Target, a phosphohexomutase from Flavobacteriaceae (possibly a single domain): MLQRGKERELHNDQALDAIDFTYHSEFKTSYETKANTANKLVHSPYFKTNFIKVENELEKDYSNLDSFVIYMCVSGSLEISHADDTYALNTGETILLPATVNAVKITASQADLLEIYL

Starting binder, a nanobody: EVQLVESGGGLVQAGGSLGLSCSASGLTGIILVSGWYRQAPGKQREFVARIITGVLESYADTVKGRFTISRDNAKNTVYLQMNSLKPEDTAVYYCSSLVLLSGQYWGQGTLVTVSS

The site is a largely hydrophobic surface of β-strands, bordered by loops and a helix. All three of the nanobody's binding loops, CDR1, CDR2 and CDR3, reach it. Residues are numbered sequentially along each chain, without an antibody numbering scheme.

Every structure and binding outcome here is computed, not measured. Each design is compared with the working design, the best so far.

## Leu56 to Phe

Problem: Estimate whether Leu56 to Phe, in CDR2, improves, impairs or maintains binding.

Solution: It likely impairs it. Leucine rests against the target's Tyr31 and Phe51, while the mutant has no reliable pose. A rigid ring may fit poorly between these aromatic neighbours.

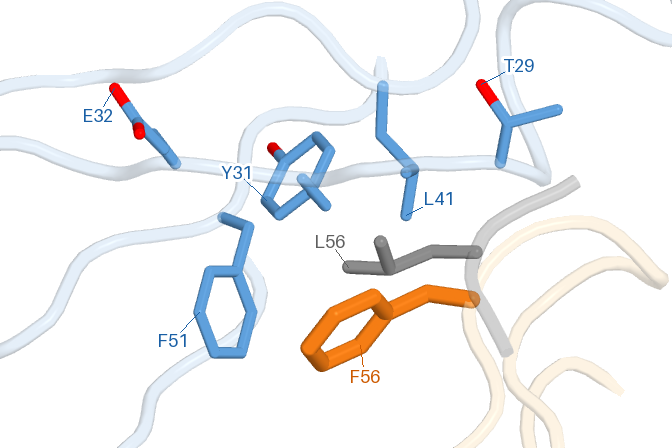
Binder Leu56 to Phe near Tyr31 and Phe51, with the old side chain gray, the new one orange and target residues blue. In every panel, a dashed line is a polar contact in that particular model; the text follows the consensus of the predictions, so the two can differ.

## Arg50 to Asn

Problem: Is Arg50 to Asn, in CDR2, an upgrade?

Solution: No, a large predicted downgrade. Arginine lies against the target's Val74, and with asparagine the binder's placement becomes uncertain. The lost length or positive charge could be responsible.

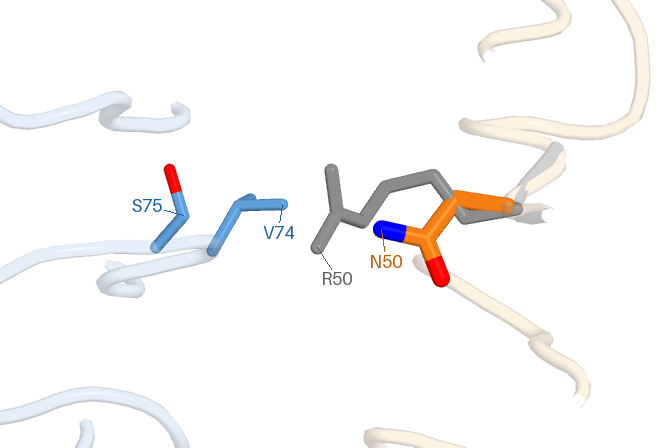
Arg50 to Asn, overlaid on the earlier pose, near the target's Val74 and Ser75.

## Gly29 to Asn

Problem: Imagine changing only Gly29 to Asn, in CDR1. How would affinity compare?

Solution: Predicted affinity is comparable. Glycine only grazes the target's Asn12, and asparagine finds no lasting partner. Elsewhere, binder Val55 gains the target's Tyr31 while binder Leu32 loses Ile116, perhaps an even trade. Glycine stays.

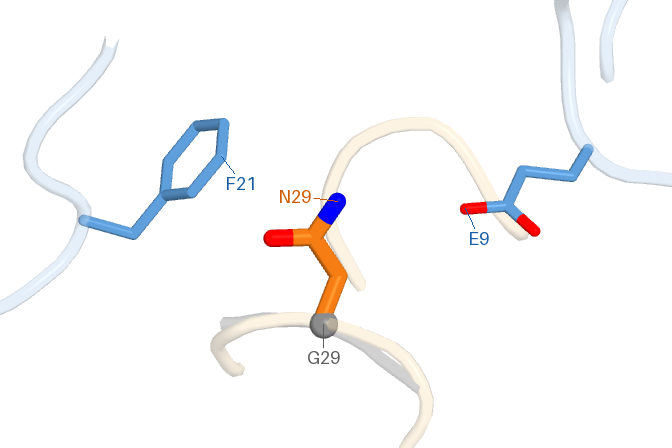
Gly29 to Asn near the target's Glu9 and Phe21, with the old binder overlaid on the new pose.

## Leu32 to Ile

Problem: Any binding penalty from Leu32 to Ile, in CDR1?

Solution: Yes, a large predicted penalty. Leucine nestles against the target's Leu114 and Ile116, but its isomer yields no dependable pose. Isoleucine branches closer to the backbone, which may put bulk in the wrong place.

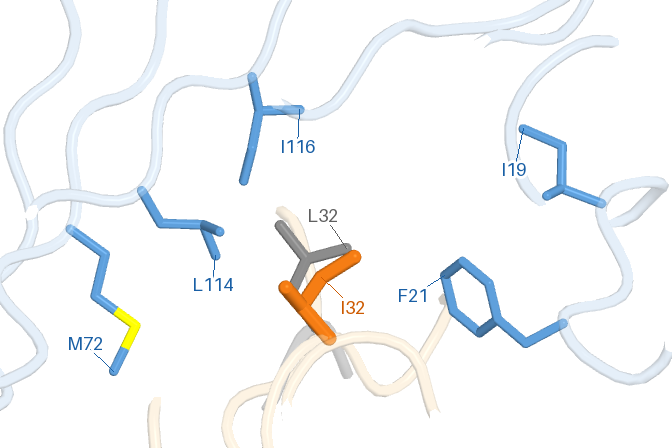
Leu32 to Ile near the target's Met72, Leu114 and Ile116.

## Gly54 to Asn

Problem: Estimate the effect on binding of Gly54 to Asn, in CDR2.

Solution: It likely improves binding. Glycine brushes the target's Tyr23, and asparagine touches Phe21 and Thr22 just as lightly. Binder Leu32 also gains contact with Phe21, so the benefit may be indirect. Asn54 joins the working design.

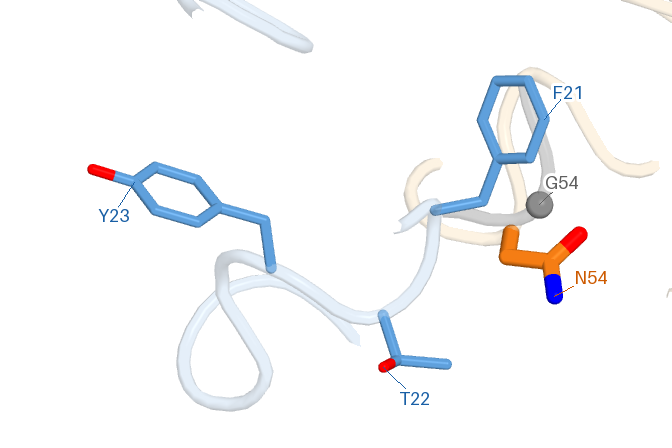
Gly54 to Asn near the target's Phe21, Thr22 and Tyr23.

## Leu56 to His

Problem: Is Leu56 to His an upgrade?

Solution: No, a predicted downgrade. Leucine now sits against the target's Thr33 and Phe51. Histidine keeps Phe51 and trades Thr33 for Leu41, while binder Ile30 and Leu32 lose the target's Ile19 and Phe21, respectively. The ring may nudge the binder enough to loosen CDR1.

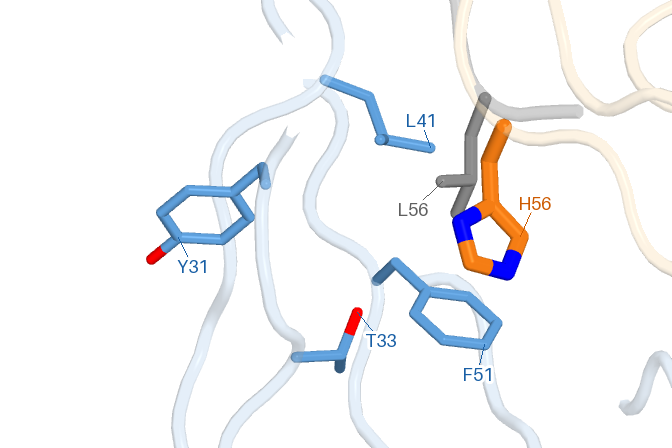
Leu56 to His near the target's Thr33, Leu41 and Phe51.

## Leu100 to Glu

Problem: Imagine changing only Leu100 to Glu, in CDR3. How would affinity compare?

Solution: Predicted affinity is much lower. Leucine covers the target's Ile70, and the glutamate version cannot be placed with confidence. Burying a charge against hydrophobic surface means giving up water, which probably explains the cost.

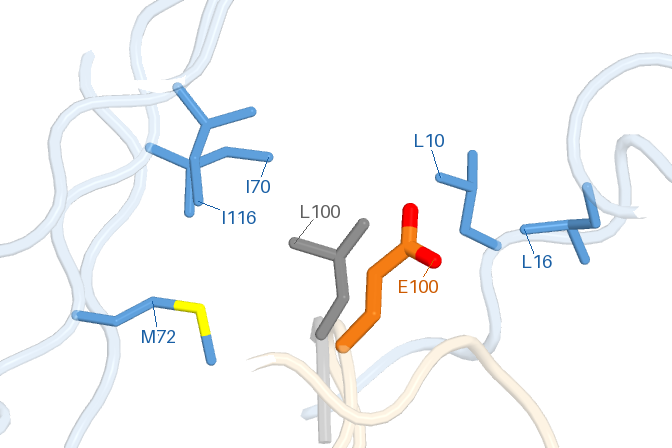
Leu100 to Glu, overlaid on the earlier pose, near the target's Leu16, Ile70 and Met72.

## Ser102 to Asn

Problem: Any binding penalty from Ser102 to Asn, in CDR3?

Solution: None predicted, and no bonus either. Neither side chain keeps contact with the target, so one small polar residue seems as good as the other. Serine stays.

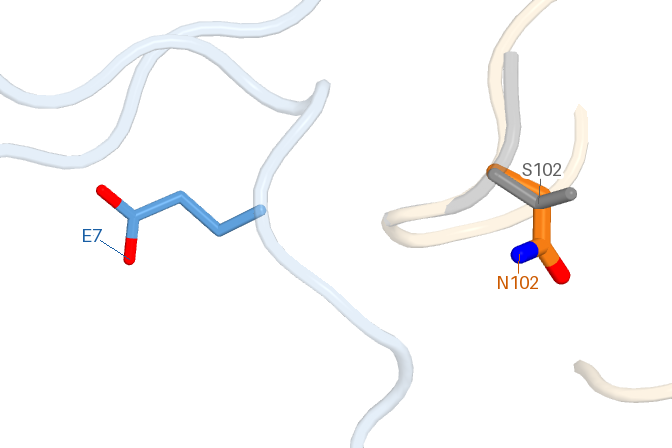
Ser102 to Asn near the target's Glu7.

## Thr53 to Tyr

Problem: Estimate whether Thr53 to Tyr, in CDR2, improves, impairs or maintains binding.

Solution: It likely maintains it. Threonine touches the target's Phe21 and Val42. Tyrosine keeps Val42 and exchanges Phe21 for packing and a hydrogen bond with Thr49. However, binder Ile30 loses the target's Leu16 and binder Leu32 loses Phe21, which may cancel the gain. Threonine stays.

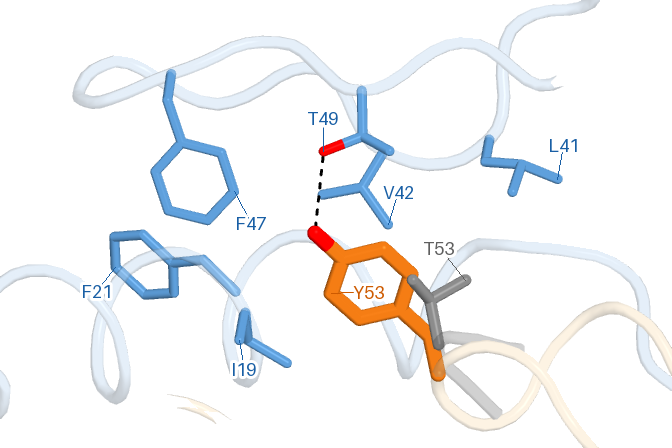
Thr53 to Tyr near the target's Phe21, Val42 and Thr49.

## Leu56 to Tyr

Problem: Is Leu56 to Tyr an upgrade?

Solution: No, a predicted downgrade. Tyrosine meets the same target residues as leucine, Thr33 and Phe51, while binder Ile30 slips off the target's Leu16. The extra bulk appears to add nothing locally and to disturb the fit elsewhere.

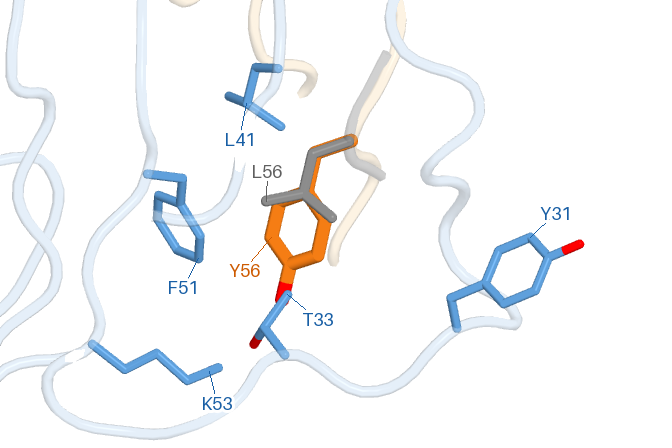
Leu56 to Tyr near the target's Thr33 and Phe51.

## Leu32 to Met

Problem: Imagine changing only Leu32 to Met. How would affinity compare?

Solution: Predicted affinity is higher. Leucine contacts the target's Phe21, Met72 and Leu114, whereas methionine contacts Met72 and Ile116. That shift alone doesn't explain the gain. Given the isoleucine result, a flexible, unbranched chain may settle more easily into this hydrophobic patch. Met32 joins the working design.

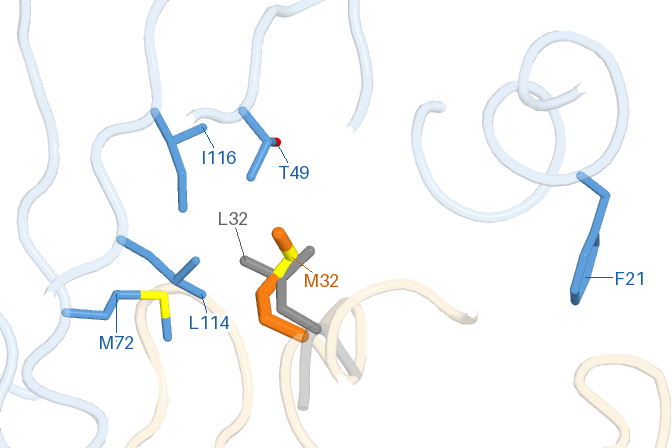
Leu32 to Met near the target's Phe21, Met72, Leu114 and Ile116.

## Leu101 to Glu

Problem: Any binding penalty from Leu101 to Glu, in CDR3?

Solution: Yes, a penalty is predicted. Leucine leans on the target's Ile70, but glutamate leaves it for Glu9 and Leu10. Giving up hydrophobic contact while approaching another negative charge is probably a poor exchange.

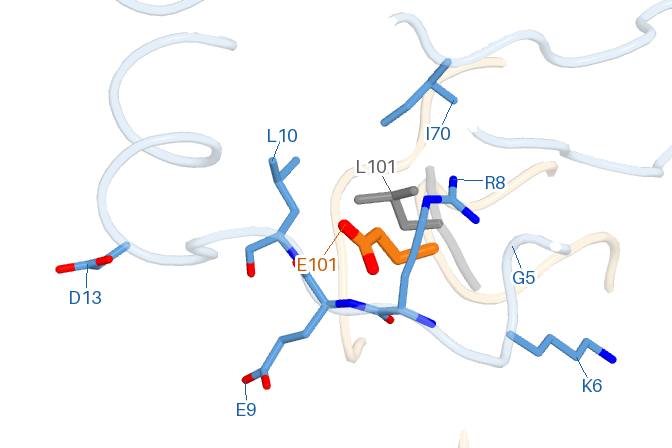
Leu101 to Glu near the target's Glu9, Leu10 and Ile70.

## Val33 to Ile

Problem: Estimate the effect on binding of Val33 to Ile, in CDR1.

Solution: It likely impairs binding severely. Isoleucine keeps valine's contact with the target's Val74 and adds Leu114, so the contacts don't account for the loss. There may simply be too little room for another carbon.

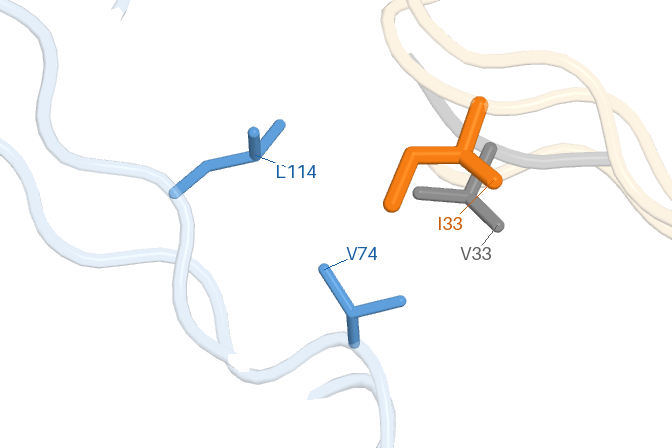
Val33 to Ile near the target's Val74 and Leu114.

## Leu101 to Phe

Problem: Is Leu101 to Phe an upgrade?

Solution: Yes, a predicted upgrade. Phenylalanine keeps leucine's contact with the target's Ile70, extends to Gly5, Leu16, Thr94 and Leu96, and forms a backbone hydrogen bond with Thr94. The ring seems to fill a hydrophobic hollow that leucine only partly uses and glutamate abandons.

Other contacts shift too. Binder Arg50 forms a salt bridge with the target's Asp112, Leu98 gains Val74, and Met32 trades Ile116 for Leu114. Binder Leu100 and Gln104 let go of the target's Ile70 and Gly92, respectively. Phe101 joins the working design.

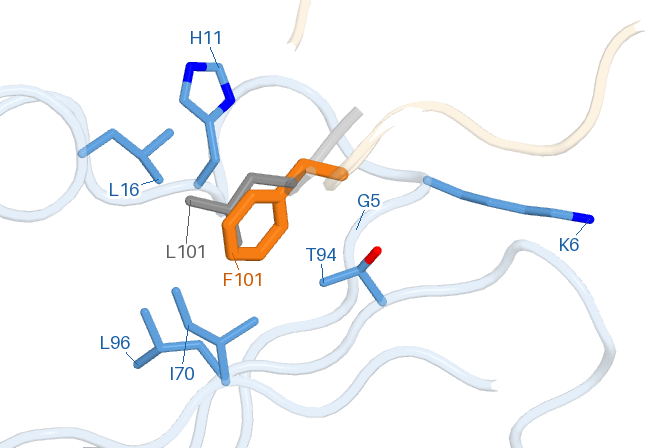
Leu101 to Phe near the target's Gly5, Leu16, Ile70, Thr94 and Leu96.

## Leu56 to Tyr in a new setting

Problem: Imagine Leu56 to Tyr now that Met32 and Phe101 are present. How would affinity compare?

Solution: Predicted affinity is much lower. Tyrosine retains leucine's current target partners, Leu41 and Phe51, and adds Thr33. But binder Met32 loses the target's Leu114, Leu98 loses Thr91, and Phe101 loses Leu16. Making room for a ring here seems to unseat the other loops.

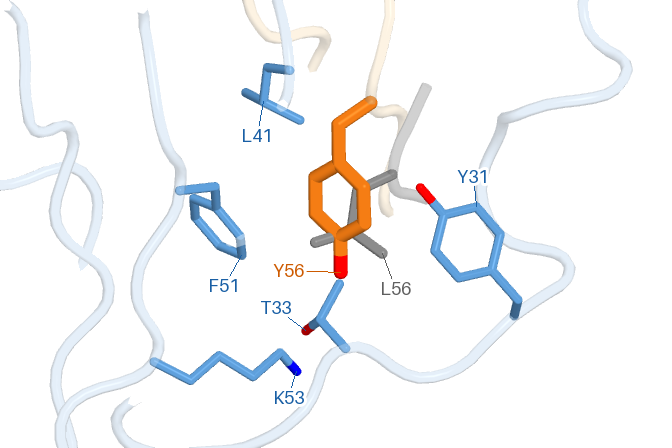
Leu56 to Tyr near the target's Thr33, Leu41 and Phe51.

## Ile30 to Arg

Problem: Any binding penalty from Ile30 to Arg, in CDR1?

Solution: None expected, and no bonus either. Both residues lie against the target's Phe21. Arginine's hydrocarbon stem can plausibly stand in for isoleucine while its charge stays in water. Isoleucine stays.

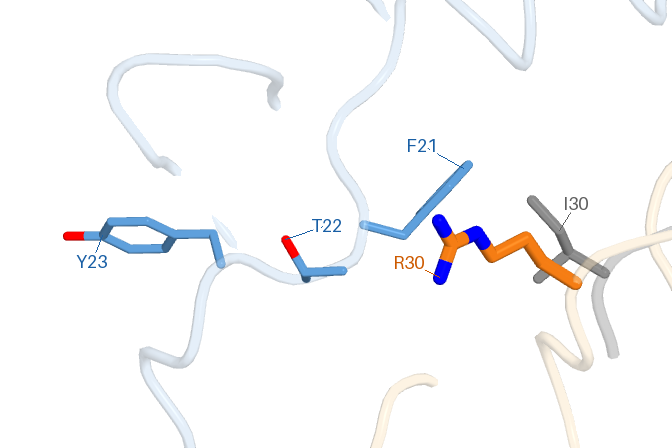
Ile30 to Arg near the target's Phe21, Thr22 and Tyr23.

## Ser102 to Phe

Problem: Estimate whether Ser102 to Phe improves, impairs or maintains binding.

Solution: It likely impairs it severely. Serine has no stable partner, and phenylalanine only skims the target's Arg8. Binder Met32, Leu100 and Gln104 regain the target's Ile116, Ile70 and Gly92, respectively. Meanwhile, the Arg50 salt bridge to Asp112 breaks, binder Leu56 loses Leu41, and Leu98 loses Val74. The bulky ring appears to undo much of the rearrangement that came with Phe101.

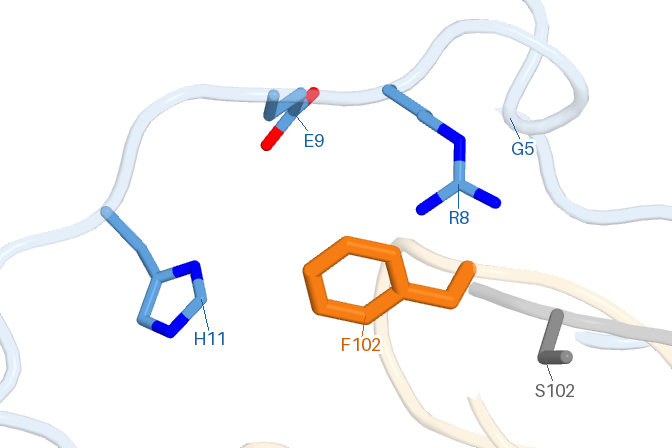
Ser102 to Phe near the target's Gly5, Arg8, Glu9 and His11.

## What this target wants

The best design carries Gly54 to Asn, Leu32 to Met and Leu101 to Phe. It is predicted to bind far better than the starting nanobody, with a confidently modelled interface.

Final binder: EVQLVESGGGLVQAGGSLGLSCSASGLTGIIMVSGWYRQAPGKQREFVARIITNVLESYADTVKGRFTISRDNAKNTVYLQMNSLKPEDTAVYYCSSLVLFSGQYWGQGTLVTVSS

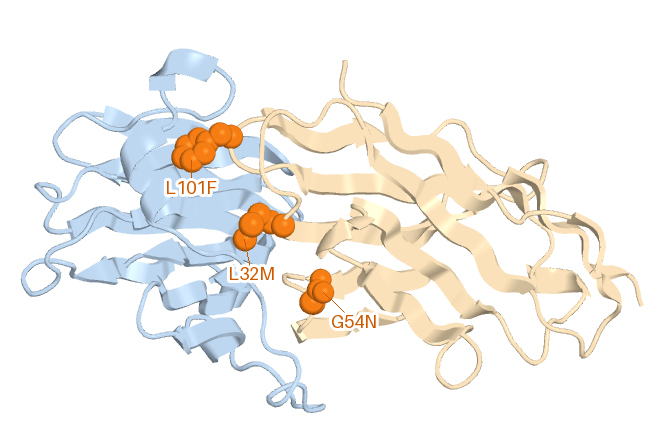
The final complex, with the target pale blue, the binder pale orange and the side chains that differ from the start as orange spheres.

The predictions favor well-fitted hydrophobic side chains in all three loops. In CDR1, flexible Met32 suits the target's Phe21, Met72 and Leu114, and small Val33 suits Val74. In CDR2, Ile52 and Leu56 cover the target's Leu41 and Phe51, and Asn54 is preferred to glycine. In CDR3, Leu98 spans the target's Met72 and Val74, Leu100 meets Phe21 and Thr94, and aromatic Phe101 sits among Leu16, Ile70 and Leu96.

Charge appears useful where it has a partner: binder Arg50 pairs with the target's Asp112, and binder Glu57 with Lys28. Positions 29, 30 and 53 each accept the substitution tried, with no predicted gain.

The models argue against rings at binder position 56, isoleucine at 32 or 33, glutamate at 100 or 101, and shortening Arg50 to asparagine. They also favor keeping position 102 small and polar. Added bulk seems to help only where the target has room for it, since a new contact in one loop can come with losses in the others.